User: The target is a flavin reductase like domain-containing protein, possibly just one domain of it: MFQSLGAKTFILPTPVFLVGTYDHTGRPNIMTAAWGGICASQPPSIAVSIRKSRWTYNAILERKSFTINIPSRKLAAQSDFAGMHSGRDTDKFTALNLTPVPAEHVDAPGIAECPVIVELTLSHTLELGSHTQFIGEIMDVKVDSACMREDGLPDPALIDPLLFAPLVQEYWAISQFEARAFSAGHALTHSAVLG

The starting binder is a nanobody, numbered sequentially along its chain: DVQLVESGGGLVHPGGSLRLSCAASGRTSDTYYMGWFRQAPGKDREFVAAIRLRFGFTYYADSVQGRFTISRDNDKNSVYLQMNSLKPEDTAVYYCAAIPEGRYPSSPSYADYWGRGTQVTVSS

In silico complex, binder last:
Amino acid sequence: MFQSLGAKTFILPTPVFLVGTYDHTGRPNIMTAAWGGICASQPPSIAVSIRKSRWTYNAILERKSFTINIPSRKLAAQSDFAGMHSGRDTDKFTALNLTPVPAEHVDAPGIAECPVIVELTLSHTLELGSHTQFIGEIMDVKVDSACMREDGLPDPALIDPLLFAPLVQEYWAISQFEARAFSAGHALTHSAVLG
Amino acid sequence: DVQLVESGGGLVHPGGSLRLSCAASGRTSDTYYMGWFRQAPGKDREFVAAIRLRFGFTYYADSVQGRFTISRDNDKNSVYLQMNSLKPEDTAVYYCAAIPEGRYPSSPSYADYWGRGTQVTVSS
Repeated sequence: MFQSLGAKTFILPTPVFLVGTYDHTGRPNIMTAAWGGICASQPPSIAVSIRKSRWTYNAILERKSFTINIPSRKLAAQSDFAGMHSGRDTDKFTALNLTPVPAEHVDAPGIAECPVIVELTLSHTLELGSHTQFIGEIMDVKVDSACMREDGLPDPALIDPLLFAPLVQEYWAISQFEARAFSAGHALTHSAVLG
Repeated sequence: DVQLVESGGGLVHPGGSLRLSCAASGRTSDTYYMGWFRQAPGKDREFVAAIRLRFGFTYYADSVQGRFTISRDNDKNSVYLQMNSLKPEDTAVYYCAAIPEGRYPSSPSYADYWGRGTQVTVSS
């Protein structure tokens, strides 16, 4: 039996993005956003939705540049703080003891303590009422070398990304490897043949 | 070993213009911001403008936005500050600074190198 929750913003999991921007003085800022994800492969693109009231909203429009930084679980408190406070009134890098790293391809700061830094150029905007969705073209993806496998691919377990659960307002972490994609379904093909 | 040498300061009437230059000698990396800070008597050094040498991105203090323009000439290892619509409040010693990338370009505490400064005076 299903219970209806009504029209709520509820899916699981959502990412936790720490959005990095510079203002016009070169001052770095961080803002937490959970309403986003990969939205296109060609060109490679990420969408992130941000309220117009946020300092980061204007920074993205002015500079056309931002980063998306993927925090590990150990940055949950910092991620929560960055989502609750305005960059207008607070230098969040200093307040959270985080280290800004200039991006190589865009005019925005990455966060040295995050295992993944994505560098983005603004390509599109879409007005969605309470939020504006920013579409960024991915110019580069950087992964902390300590989070790389020996085969040269990033290791999700070492990255240990922070996750968000909307509605219940909780942060979660990943559990464990489950199966290889584009492969696990083959076991069911064999079962169907025997059945 | 890098030395920064400012020039172009002077006395100007309100509403006038000056162009400051900063020439770098010695080996510098293009992985620096170069920029300008200023200090009025009895006050702390404050940020004016900076340019990211590798990409040409520019940054300005609120008080000078729209009036000052920073530019670079990488072939001459020089940066320039065009100062228009000058006000008495702009009176200060102007210092050139070099700040490594990876640091906050508008904070004087991160500068690796400073010039000696050049006086700008705006008065009737």

Which site is in play?

Reply: A mostly loop-built surface of the target, taking in Tyr22 to Pro28, Arg63, Asp91 to Thr94 and Thr99 to Asp107. The starting nanobody has no reliable predicted placement on it. Every structure and effect on binding described here comes from computation, not experiment.

User: What does P105V/S109A in CDR3 do?

Reply: It outperforms the start in silico and becomes the template. The binder now has a defined pose, with Val105 resting against target Gly26, while Ala109 makes no lasting contact. A small hydrophobic side chain plausibly suits the exposed backbone at a glycine, but neither swap can be credited alone.

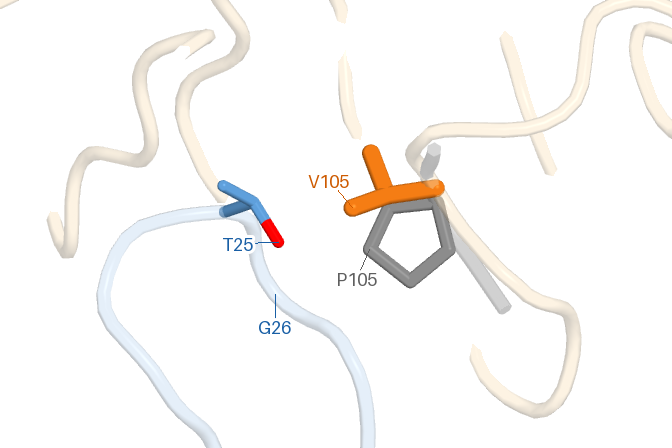
P105V beside target Thr25 and Gly26, with the old side chain gray, the new one orange and target residues blue. Throughout, dashed lines are the polar contacts of just the one model drawn; some don't hold up in repeat predictions, and the text doesn't count them.

User: And Y33R/G102S, in CDR1 and CDR3?

Reply: The modelled interaction gets much weaker, and the pose becomes uncertain. In the template, Tyr33 grazes target Tyr22 and Pro102, and Gly102 grazes target Pro100 and Pro102. These largely nonpolar rings may be poor neighbours for a charge or an added hydroxyl.

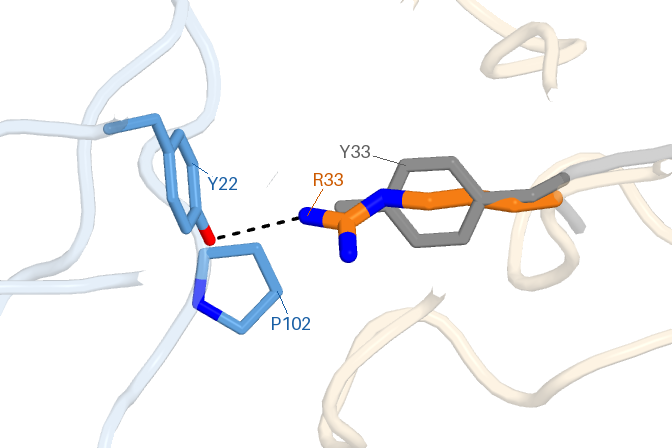
Y33R with target Tyr22 and Pro102.

User: What about R54L/T58R in CDR2?

Reply: That pair is expected to hurt, and leaves no dependable pose. The template's Arg54 lightly touches target Glu104, and its Thr58 backbone hydrogen-bonds to target Arg63. Removing a positive charge near the glutamate or adding one near the arginine could each be responsible.

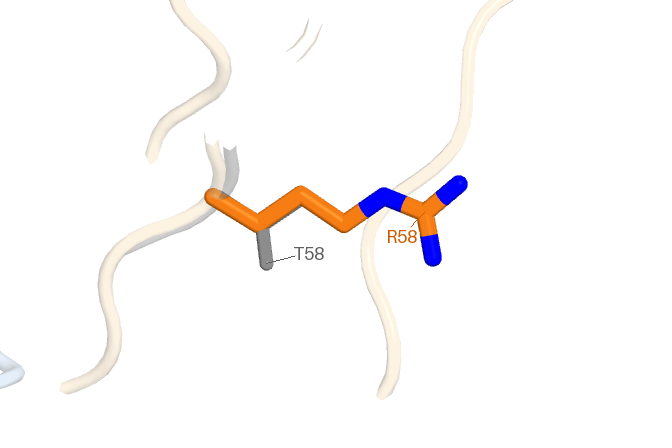
T58R, with no target residue near enough to be drawn.

User: How does Y33V/Y59F fare?

Reply: It underperforms badly in silico, with the binder no longer clearly placed. The template's Tyr59, in CDR2, lies against target Thr25, Gly26, Arg63 and Asp107, and hydrogen-bonds to that aspartate. Phenylalanine lacks the hydroxyl for such a bond, a likely cost, although binder position 33 loses its ring at the same time.

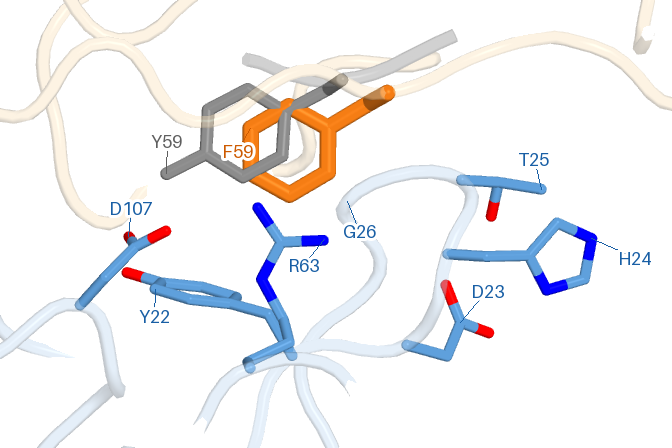
Y59F with target Tyr22 to Gly26, Arg63 and Asp107.

User: What happens with F55L in CDR2?

Reply: The modelled interaction gets much stronger, so this variant becomes the template. Phe55 presses on target Glu104, whereas Leu55 only brushes target Ala103, Glu104 and His105. Binder Arg54 gains a hydrogen bond to the target Glu104 backbone, and framework Gln65 now packs and hydrogen-bonds with target His24. The smaller side chain may let the whole nanobody settle better.

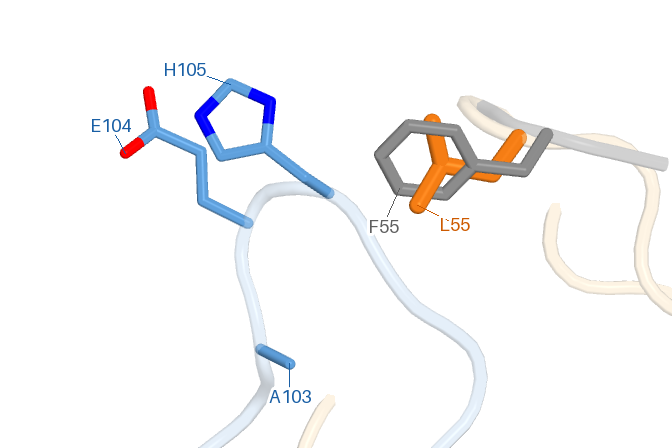
F55L with target Ala103, Glu104 and His105.

User: And R54K next door?

Reply: Predicted binding stays about level, and the template keeps arginine. Lys54 loses the hydrogen bond to the target Glu104 backbone and finds no stable partner, which suggests that bond contributes little.

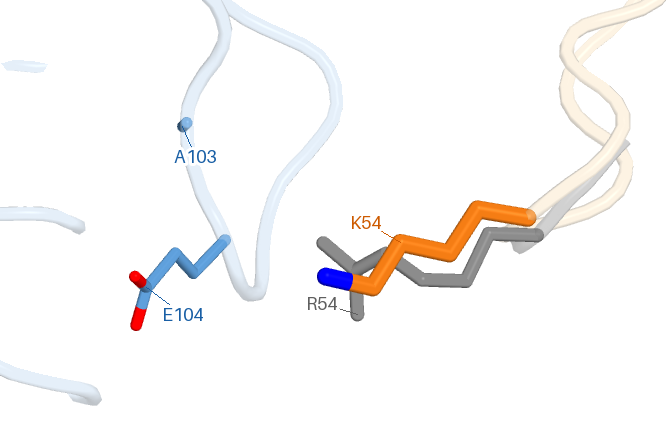
R54K with target Ala103 and Glu104.

User: What does F57Y/E101P do?

Reply: It is expected to hurt a great deal, and no trustworthy pose emerges. In the template, Phe57 of CDR2 sits on target Val106 and Asp107, and Glu101 of CDR3 on target Pro102. The added hydroxyl may fit poorly, or proline may distort CDR3; this variant cannot separate the two.

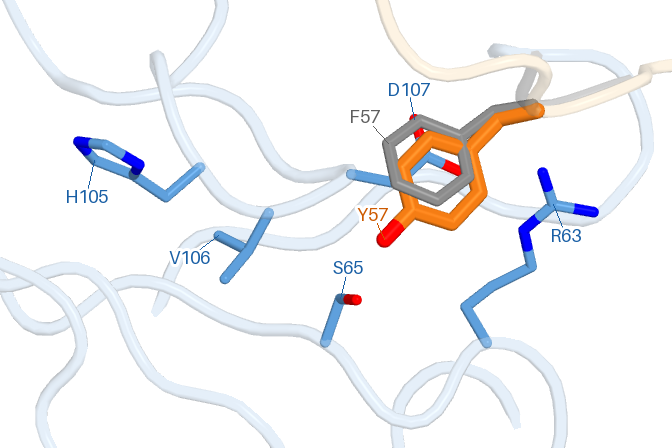
F57Y with target Arg63, Ser65 and His105 to Asp107.

User: How about I99L in CDR3?

Reply: This swap outperforms the template in silico and is carried forward. Neither isoleucine nor leucine holds a contact with the target, so the effect is probably indirect, through loop shape. Binder Tyr32 now packs against target Pro102, binder Arg103 against target Thr99, and binder Tyr104 against target Pro100. Meanwhile, binder Glu101 leaves target Pro102, and binder Gln65 loses its hydrogen bond to target His24.

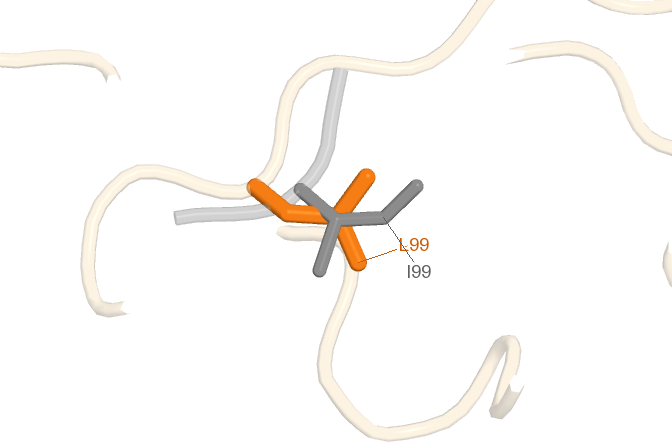
I99L, with no target residue within drawing range.

User: What is the result of Y33I/Y104R?

Reply: The modelled interaction weakens sharply. Tyr104, in CDR3, packs against target Pro28, Asp91 and Pro100 and hydrogen-bonds to target Asp91 and Thr94. Arg104 makes a salt bridge with that aspartate, but gives up target Thr94 and Pro100 and brings its charge close to target Arg27, which may repel it. Ile33 also loses the light touch on target Tyr22 and Pro102, so either swap could contribute.

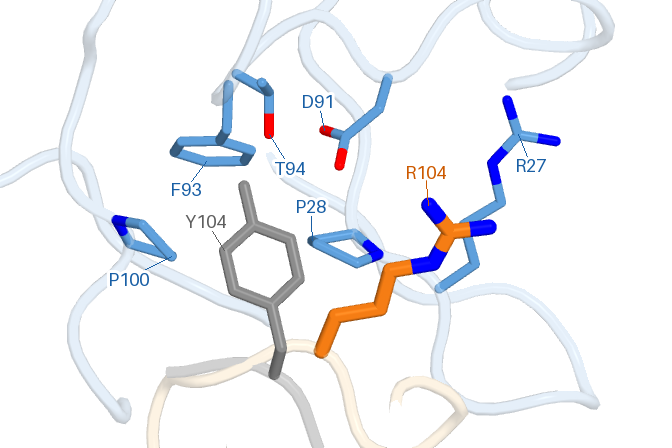
Y104R with target Arg27, Pro28, Asp91, Phe93, Thr94 and Pro100.

User: And Y32M/R54K, in CDR1 and CDR2?

Reply: There is no real change in silico, and the template stands. Met32 drops the tyrosine's packing on target Pro102, Lys54 drops the bond to the target Glu104 backbone, and binder Tyr104 disengages from target Asp91. None of these contacts appears essential.

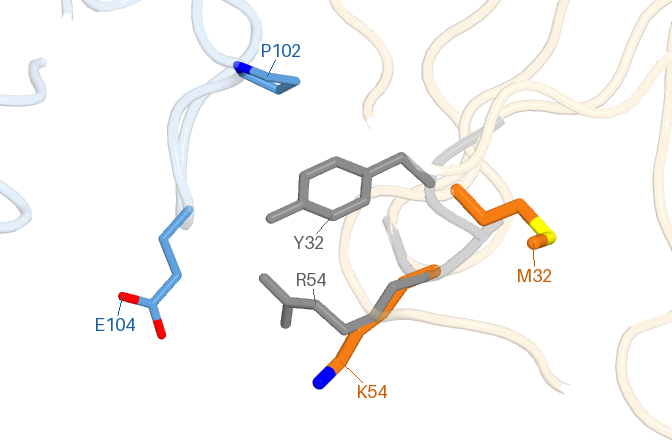
Y32M/R54K with target Pro102 and Glu104.

User: What about Y32M alone?

Reply: Predicted binding holds steady, and the swap is not adopted. Met32 loses touch with target Pro102, but binder Thr31 takes over that packing, perhaps compensating. Binder Tyr104 again parts from target Asp91.

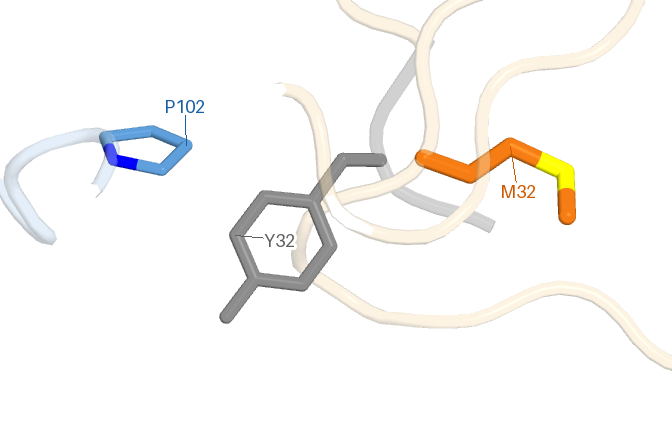
Y32M with target Pro102.

User: And R54K alone on this template?

Reply: It is expected neither to help nor to hurt, so arginine stays. The hydrogen bond to the target Glu104 backbone disappears, as does binder Tyr104's packing on target Asp91. Lysine preserves the positive charge, which may be enough here.

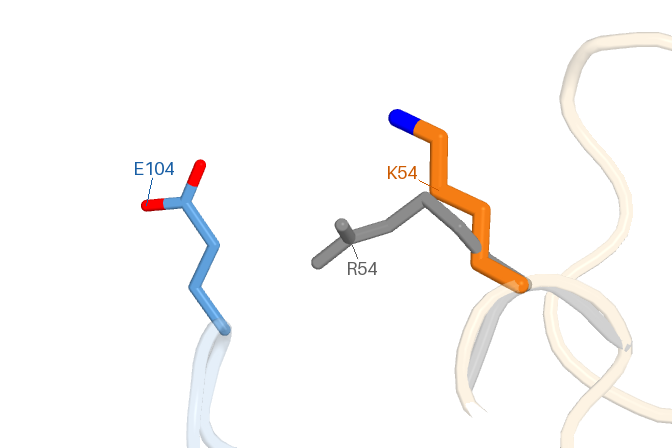
R54K with target Glu104.

User: What does L55G do?

Reply: It underperforms in silico. Glycine gives up leucine's slight contact with target Glu104, and binder Arg54 loses its bond to that residue's backbone. Since lysine variants shed the same bond harmlessly, a floppier CDR2 or the missing side chain is the likelier cause. With phenylalanine also predicted to be poorer, binder position 55 seems to prefer intermediate bulk.

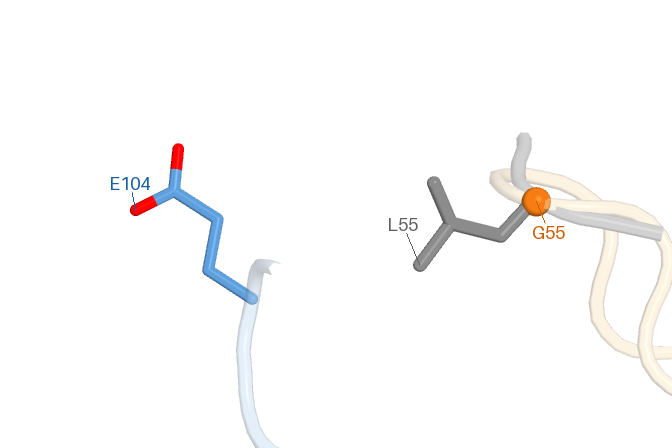
L55G with target Glu104.

User: How does P108A in CDR3 compare?

Reply: The modelled interaction is essentially unchanged, and the template keeps proline. Neither residue engages the target consistently, and the loop apparently manages without proline's rigidity here.

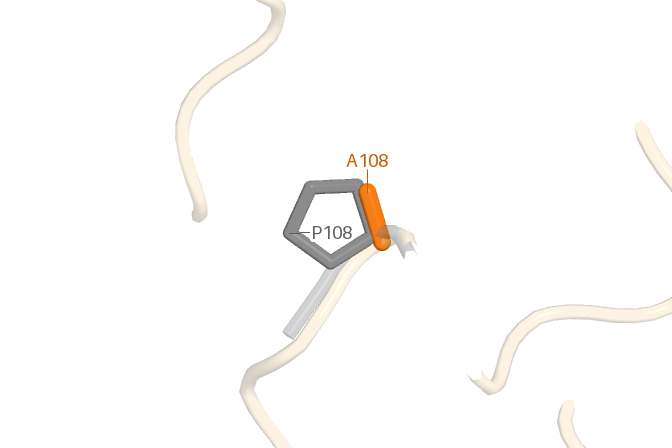
P108A, with no target residue close enough to appear.

User: What about Y32M/P100R, in CDR1 and CDR3?

Reply: The pair is expected to help, and it becomes the template. Met32 packs on target Pro102 as the tyrosine does, while binder position 100 has no persistent target contact as either proline or arginine. Binder Gln65 regains its hydrogen bond to target His24, and binder Tyr104 stops packing on target Asp91. Because Y32M alone is neutral, the gain points to P100R or the combination, though the contacts do not clearly explain it.

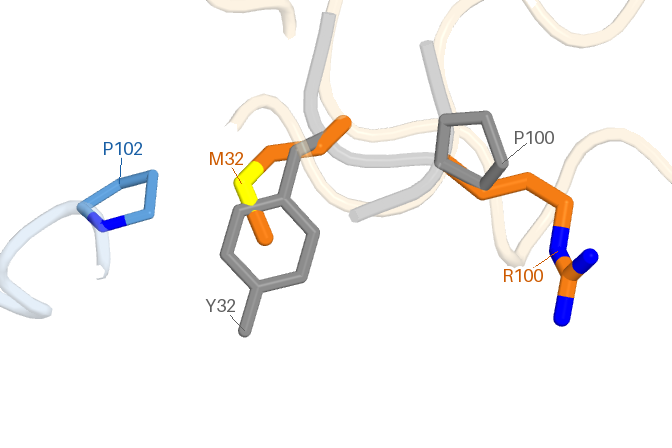
Y32M/P100R with target Pro102.

User: And R52L/G102L, in CDR2 and CDR3?

Reply: The modelled interaction becomes far weaker. Leu52 cannot make arginine's hydrogen bond to the target Ala103 backbone, and Leu102 loses glycine's slight contact with target Tyr22 and Pro102. Some new packing appears elsewhere, but binder Gln65 leaves target His24 and binder Arg103 shifts from target Thr99 to Pro100. The lost bond, or added bulk at a glycine, may unsettle the fit.

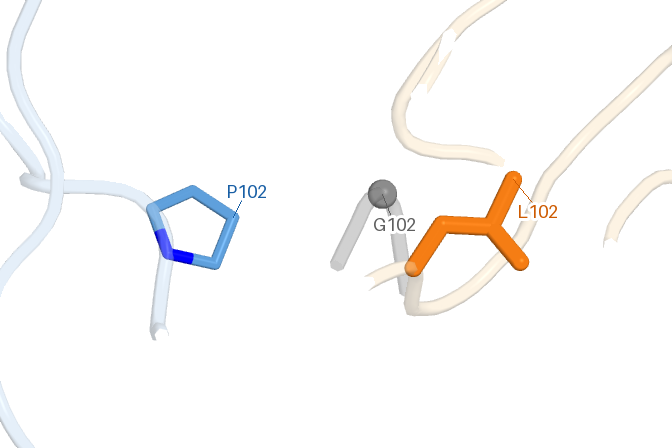
G102L with target Pro102.

User: What happens with R52Y/F57Y in CDR2?

Reply: This variant underperforms by a wide margin in silico. Tyr52 still hydrogen-bonds to the target Ala103 backbone, Tyr57 still lies on target Val106 and Asp107, and binder Leu55 gains packing on target His105, so the contacts do not account for the drop. Both variants containing F57Y do badly, but neither isolates it.

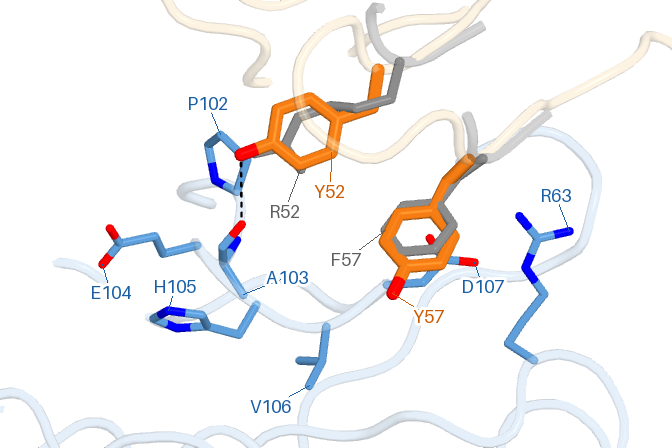
R52Y/F57Y with target Arg63 and Pro102 to Asp107.

User: Which design comes out best overall?

Reply: The template carrying Y32M/F55L/I99L/P100R/P105V/S109A, which far outperforms the start in silico and has a confidently predicted interface: DVQLVESGGGLVHPGGSLRLSCAASGRTSDTMYMGWFRQAPGKDREFVAAIRLRLGFTYYADSVQGRFTISRDNDKNSVYLQMNSLKPEDTAVYYCAALREGRYVSSPAYADYWGRGTQVTVSS

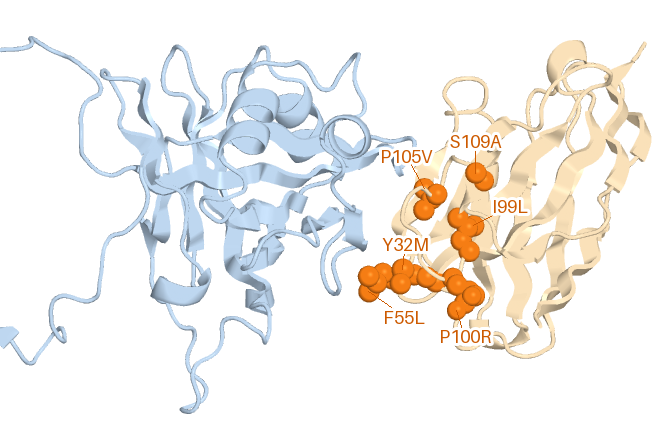
The final complex, with the target pale blue, the binder pale orange and side chains that differ from the start as orange spheres.

User: So what does this target want from a binder?

Reply: The predictions favor aromatic and hydrophobic packing, edged with hydrogen bonds. In CDR2, Tyr59 lies across target His24 to Gly26 and Arg63 and bonds to target Asp107. Phe57 covers target Val106 and Asp107, Arg52 bonds to the target Ala103 backbone, and the Thr58 backbone bonds to target Arg63. In the framework, Phe47 meets target Thr25, while Tyr60, Asp62 and Gln65 hydrogen-bond with target His24.

In CDR3, Tyr104 offers a ring to target Pro28 and Pro100 and hydrogen bonds to target Asp91 and Thr94, while Val105 rests on target Gly26 and Arg103 on target Thr99. CDR1's Met32 and Tyr33 cover target Pro102. Side chains making little or no contact matter too: the predictions favor leucine at binder positions 55 and 99, and arginine at 100 alongside Met32. They tolerate lysine at 54 and alanine at 108.

They disfavor phenylalanine or glycine at binder position 55. They also argue against replacing binder Tyr33, Arg52, Phe57, Tyr59, Gly102 or Tyr104, introducing proline at 101, or placing a positive charge near target Arg27 or Arg63, although those warnings all rest on paired swaps.